# Antibody swaps against a Streptomyces LexA repressor DNA-binding domain-containing protein

Target sequence (residues cited without a prefix): MRDLTDRQRRILAAIRSHIAKTGDAPTVREIGAAVGLSSSSSVLYQLRQPEEAGILTRSRYRTWSVRWA

Starting antibody Fv (H: for heavy, L: for light, each chain numbered sequentially): VH: EVQLVESGAEVKKPGASVKVSCKASGYTSTYGTTHWVRQAPGQRLEWMGWILPKYDLTKYSQKFQDRVTITRDTSASTAYMELSSLRSEDTAIYYCARLEFRSVYTGGRRRVEETWYWGQGTLVTVSS VL: QSALTQPASVSGSPGQSITISCTGTSSDVGYGDFVSWFQQHPGKAPKLMLYDASNRASGVSSRFSGSKSGNTASLTISGLQAEDEADYYCSSQTRNETRVFGGGTKLTVL

Predicted starting complex, target first:
């Protein structure tokens, strides 16, 4: 499997940080704000590879979580 | 197919430390995590922590965080769990378990499959 | 950190169906659909039966099914067979990237 890009790693870090700070998984919009992507489709495009690798999944209420545990 | 082989059984005195190894063969997932789970005789499974070897990232159970250290040697495909300040209640079988995900395609649809590979378990006995 | 709540034991006769519950909190079972179920025969390592609350692991009989609502997940075994006699554990990741197991349920086939 191909390694994640720097942008994808920043997205994972932003998701983990958001959950650590708020207790809730972030929405696509919240992820975009954290990493400087203005459109939902740009964020979703970056989420595809991590999701396919199983590191990341869609949670309830259109939010995104890591699944390492 | 991943196989996990743990180091042999250990007998320890109270106050000592133990370090159990978990060697993986057939390693296929870059982002899989290695977990340590123990089971005292006749008792429930108890999660201790995990390591993600790719990034040397760890998480620990609150119960064990002050006494457990999980490490890895990526060149040997091996994870280690060290438990310090042993007590008689630490007598248990210590399992390593590898959590992996893979995409599975059936009928043109993609699904992410969860897979667990378990070591054979390492008995650690703590007695005076 | 508290174990997920499971009944201590459940019994059933061959051919019947049984259900094992697994209750946690909004921080684990209720956080997402990250519930897995493990079967453990005496002296053996656990074996994954279900993941993501309702998906069967590879090679697992269709007699095993699962569901989740709120903070409670359920494992159902239909067409009960003698080899199903084992301990069953639910497990969930938490919002804090940790994992918690249930207390375990001993299934007896009478």

The structures here were predicted, and every binding outcome was inferred from them rather than measured.

## CDR-H2 and the light-chain loops

Trial 1, H:L52G, was predicted to bind far more weakly than its parent, the starting design. The leucine had rested against target W68. Glycine has no side chain to cover that indole and also loosens the backbone. Either effect could have mattered, but the variant could not be placed reliably on the target, and the swap was dropped.

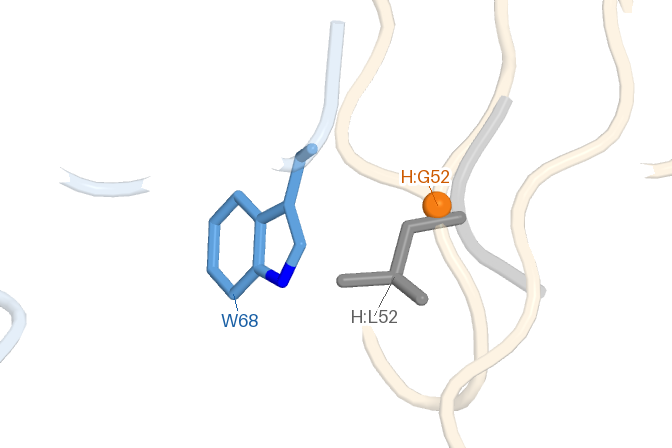
H:L52G laid onto the parent's pose beside target W68, with the old side chain in gray, the new residue in orange and the target in blue. In every panel, a dashed line is a polar contact in that particular model; the description keeps to bonds found in a majority of the models.

Trial 2, L:E97Y, underperformed badly in silico. This CDR-L3 glutamate had lain against R16 on a target helix and formed a salt bridge with it. Tyrosine removed the charge and added a bulky ring. No dependable binding geometry emerged, so the loss of the charge pair was a plausible cause that could not be separated from crowding.

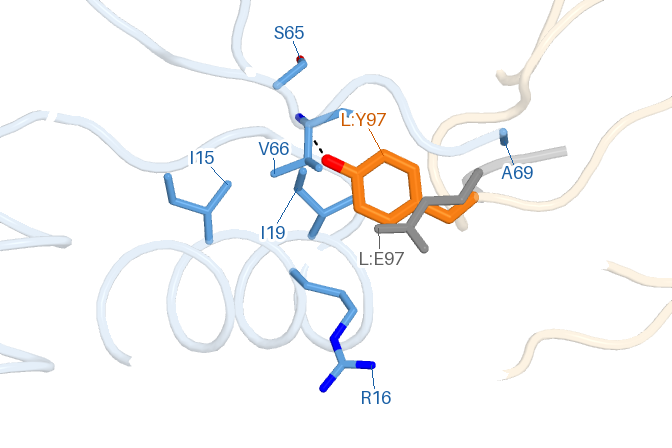
L:E97Y with target R16 and nearby I15, I19 and V66.

In trial 3, L:G32L was predicted to boost binding, and the variant became the parent. The CDR-L1 glycine had made no consistent contact, whereas leucine just reached target strand residues S59 and S65. Such light contact hardly explained the gain, though the side chain may have covered a little more surface or restricted the loop's motion.

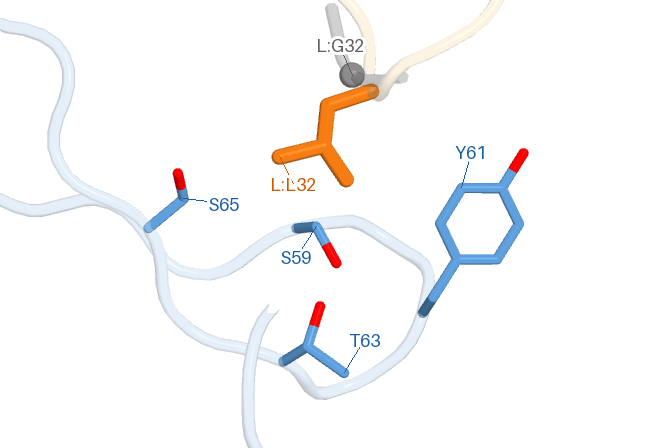
L:G32L near target S59, Y61, T63 and S65.

Trial 4, H:Y55R, was computed to be strongly unfavorable. The tyrosine had leaned on target R9, a pairing that suits an aromatic ring and a cationic side chain. Arginine still touched R9 but put two positive charges together, the likely source of the penalty. Elsewhere, H:V112 gained contact with target G54, and L:Y31 lost its hydrogen bond to target S65.

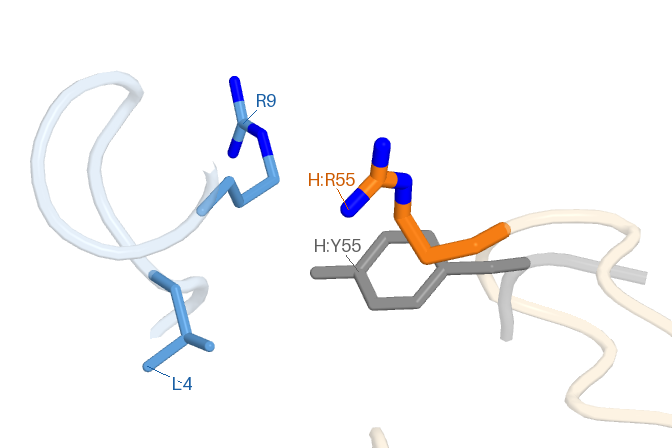
H:Y55R beside target L4 and R9.

## CDR-H3 and the charged contacts

The trial 5 variant, H:L99G, was expected to be a weaker binder. Leucine had only brushed target R67, W68 and A69, and glycine kept just the faint A69 contact. Its neighbors shifted too: among other changes, H:T33 lost its hydrogen bond to the target W68 backbone and H:W50 came off A69, while H:H35 gained a bond to the A69 backbone. The leucine probably helped position the residues around it.

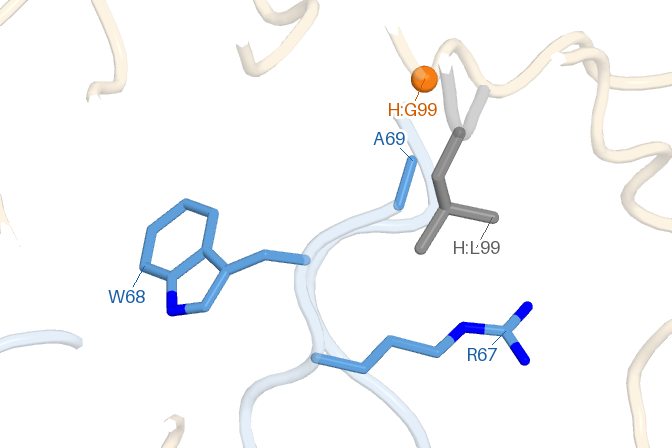
H:L99G with target R67, W68 and A69.

Trial 6 combined H:Y31F, H:W50Q, H:S103L and L:D52I, and was predicted to diminish binding sharply. In the parent, H:Y31 and H:S103 had hydrogen-bonded to the target backbone at L4 and E52, respectively. H:W50 had covered target W68 and A69, and L:D52 had formed a salt bridge with R67. The swaps removed those polar groups and the large ring together. The resulting complex was too uncertain to read, and no single swap could be blamed.

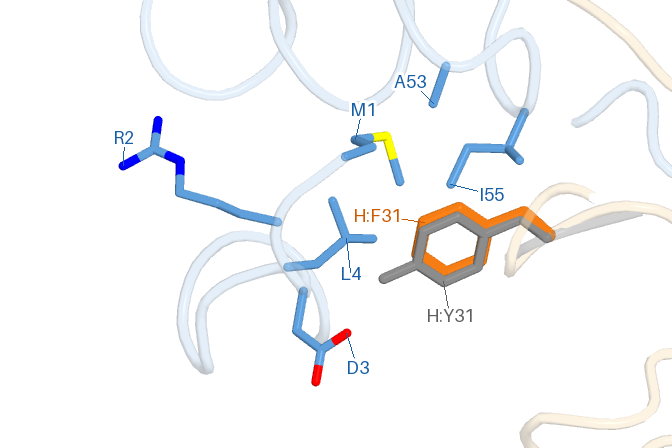
H:Y31F laid onto the parent's pose, among target M1, L4, I55 and their neighbors.

With H:R110I, the trial 7 design was predicted to bind much more weakly. Arginine had lain along target E51 and E52, forming a salt bridge with E51. Isoleucine touched only E52, and the hydrogen bond from L:Y31 to target S65 also disappeared. A short hydrocarbon side chain seemed a poor match for this acidic stretch of helix.

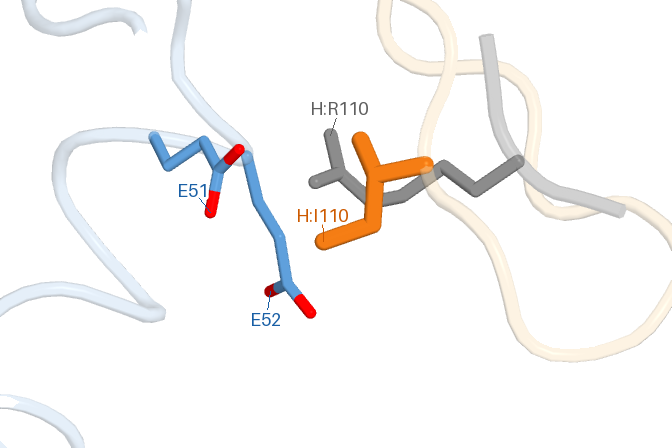
H:R110I opposite target E51 and E52.

Trial 8, H:S103T, outperformed the parent in silico and was carried forward. Threonine kept serine's hydrogen bond to the backbone of target E52, while H:L99 settled against target W68. A beta-branched residue has fewer comfortable conformations, so the added methyl may have steadied CDR-H3 while preserving the hydroxyl.

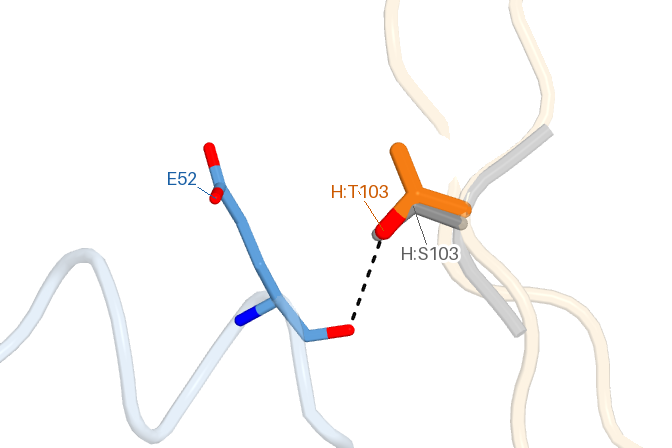
H:S103T next to target E52.

In trial 9, L:D33E was computed to be unfavorable. Both acids formed a salt bridge with target R60, and the swap even ended a close approach between R60 and the similarly charged L:K68. The contacts therefore did not explain the result. Aspartate stayed in the parent.

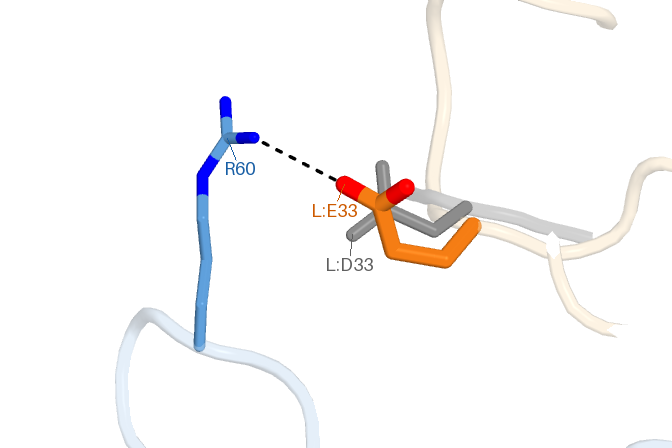
L:D33E beside target R60.

## The surface around target R67 and W68

Trial 10 introduced H:T30K, H:L52F, H:L57W and H:R111T. The combination was predicted to bind more tightly and became the parent. Where H:T30 had only grazed target M1, lysine formed a salt bridge with D3. H:F52 maintained the contact with target W68, and H:W57 extended its position's reach from W68 alone to helix residues L12, A13 and R16. Neither residue at H:111 engaged the target consistently.

New hydrogen bonds joined H:H35 to the target W68 backbone, L:E97 to W68 and L:Y31 to the A25 backbone. Meanwhile, H:Y31 lost contact with target A53, and L:Q93 lost its bond to the A69 backbone. The broader aromatic surface and new charge pair were reasonable explanations, but this trial could not apportion the credit.

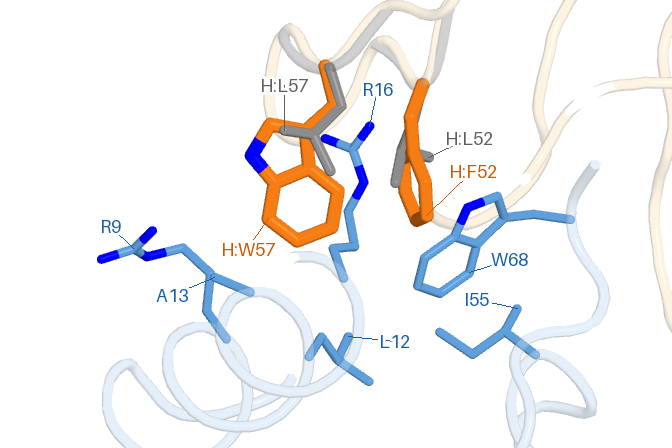
H:L57W and H:L52F near target L12, A13, R16 and W68, with the old binder laid onto the new pose.

Trial 11, comprising H:H35Y, H:F52V, L:Q93I and L:T98V, underperformed by a wide margin in silico. All four positions had faced the end of the target chain. H:H35 and L:Q93 had hydrogen-bonded to the backbone at W68 and R67, respectively, while H:F52 had rested on W68 and L:T98 had skimmed A69. The variant had no trustworthy placement. Changing size and polarity together may have spoiled a close fit, though the individual effects were unresolved.

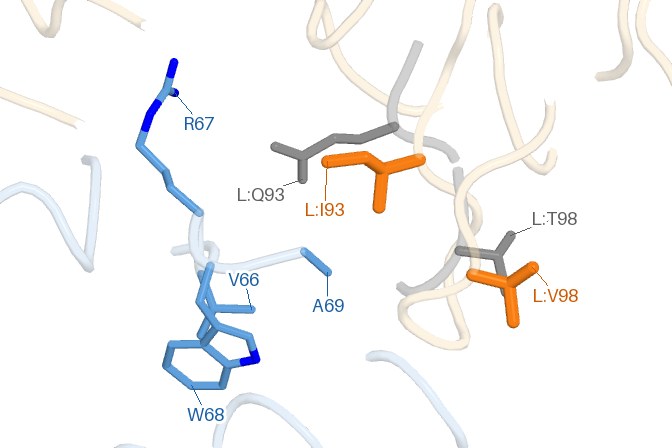
L:Q93I and L:T98V with target V66, R67, W68 and A69.

H:V112I, in trial 12, left predicted binding essentially unchanged. Valine had made glancing contact with target G54 and R67. Isoleucine sat more firmly against G54, while L:R95 stopped resting on target G23. The extra carbon brought no evident net benefit, so the parent kept valine.

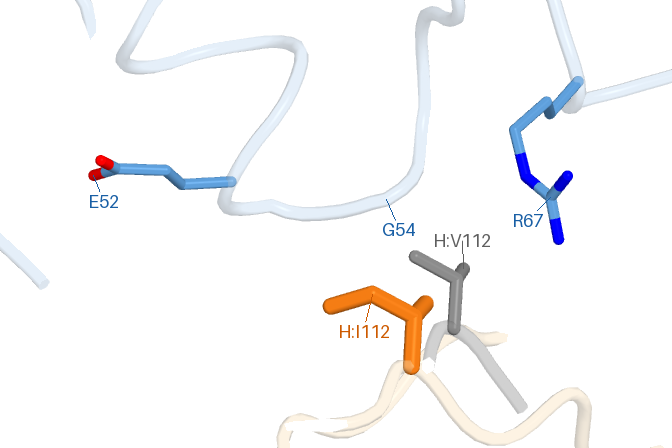
H:V112I near target E52, G54 and R67.

Trial 13 brought together H:F52W, H:Y55Q, L:D52S and L:Q93L, giving a design expected to be a far weaker binder. H:W52 reached target L4 and L12 as well as W68, and H:Q55 still touched R9. However, L:S52 gave up the salt bridge to target R67, and L:L93 lost both the contact with R67 and the bond to its backbone, retaining only A69.

H:E114 picked up a salt bridge to target R67, but other losses included the bond from H:Y31 to the L4 backbone and the H:R110 bridge to E51. The added packing may have been outweighed by lost polar contacts, although no swap was tested alone.

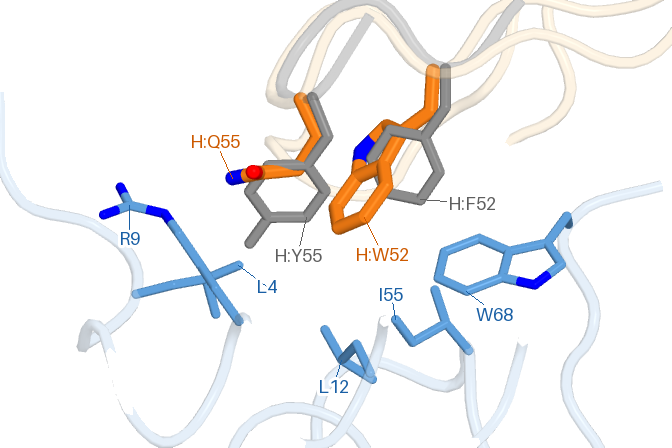
H:F52W and H:Y55Q among target L4, R9, L12, I55 and W68.

## Contacts near the target's termini

Trial 14, L:T98A, was computed to be roughly neutral and was not retained. Both side chains only skirted target A69. The H:R110 salt bridge to target E51 disappeared, as did hydrogen bonds from L:Y31 and L:R95 to the target backbone at A25 and G23. That suggested these contacts were dispensable here, and that the H:R110I penalty might have involved more than one lost salt bridge.

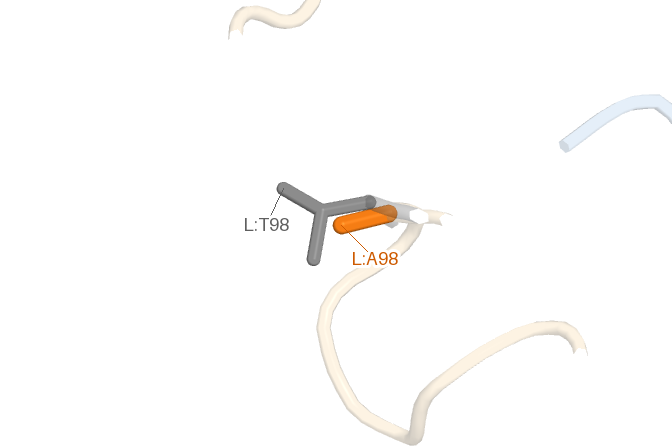
L:T98A, with no target residue close enough to be drawn.

In trial 15, H:W57I was predicted to diminish binding greatly. Isoleucine kept the contact with target W68 but could not span to L12, A13 and R16. H:L99 also came off target W68, and L:Y31 and L:Q93 lost their bonds to the target backbone. New bonds from CDR-H1 to target M1 and R2 did not compensate. This single swap showed that the parent depended on H:W57, probably because its broad ring covered the helix and W68 together.

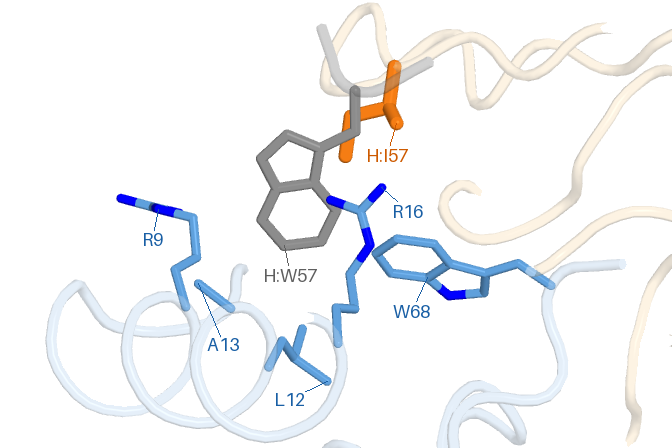
H:W57I facing target R9, L12, A13, R16 and W68.

Trial 16, L:Q93W, was computed to be highly unfavorable. Glutamine had contacted target R67 and A69 and hydrogen-bonded to the R67 backbone, whereas tryptophan touched only A69. H:E114 again paired with target R67, and L:Y31 lost its bond to A25. The site appeared to suit a slim, polar side chain, consistent with the combinations that had placed isoleucine or leucine there.

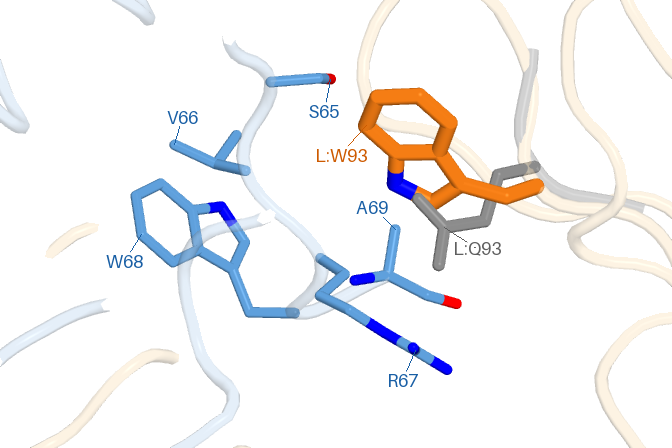
L:Q93W alongside target S65 through A69.

Trial 17, H:K30R, performed about as well as the parent in silico. Arginine preserved the contact and salt bridge with target D3 and added a hydrogen bond to the M1 backbone. Either positive side chain seemed adequate, and lysine stayed.

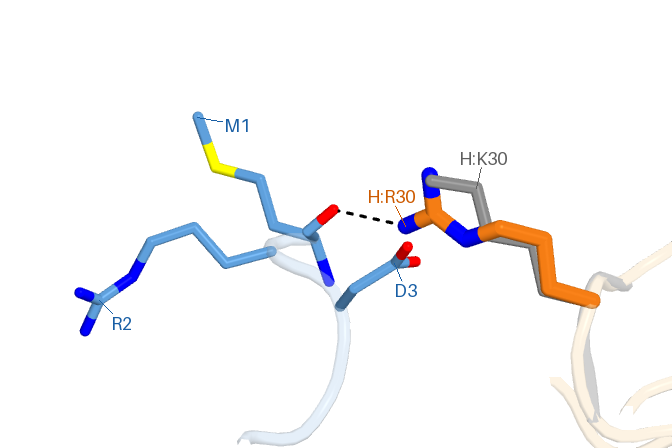
H:K30R beside target M1, R2 and D3.

## The whole interface

The best design was the one from trial 10, predicted to bind far more tightly than the start. It carried L:G32L, H:S103T, H:T30K, H:L52F, H:L57W and H:R111T.

Its sequence: VH: EVQLVESGAEVKKPGASVKVSCKASGYTSKYGTTHWVRQAPGQRLEWMGWIFPKYDWTKYSQKFQDRVTITRDTSASTAYMELSSLRSEDTAIYYCARLEFRTVYTGGRRTVEETWYWGQGTLVTVSS VL: QSALTQPASVSGSPGQSITISCTGTSSDVGYLDFVSWFQQHPGKAPKLMLYDASNRASGVSSRFSGSKSGNTASLTISGLQAEDEADYYCSSQTRNETRVFGGGTKLTVL

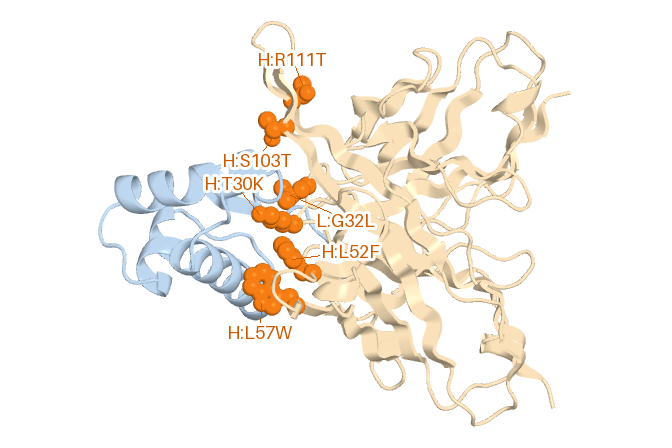
The final complex, with the target in pale blue, the binder in pale orange and side chains that differ from the start as orange spheres.

The predictions favored an aromatic and hydrophobic enclosure for target W68, built from H:W50, H:F52, H:W57 and H:L99. Tryptophan at H:57, which also reached the target helix, had particularly clear support. Around this core, polar side chains held the target's terminal backbone: H:T33 and H:H35 at W68, L:Q93 at R67 and L:R99 at A69. At the other end of the target chain, H:Y31 combined packing with a hydrogen bond to the L4 backbone.

Farther out, the favored design matched the target's charges. It placed lysine at H:30 against target D3, where arginine served equally, along with H:R110 against E51, L:E97 against R16 and L:D52 against R67. The predictions also preferred tyrosine at H:55 beside target R9, threonine at H:103, leucine at L:32 and aspartate at L:33.

The changes to avoid, by these predictions, were glycine at H:52 or H:99, a small aliphatic residue at H:57, a positive charge beside target R9, and hydrophobic replacements for L:Q93, L:E97 or H:R110.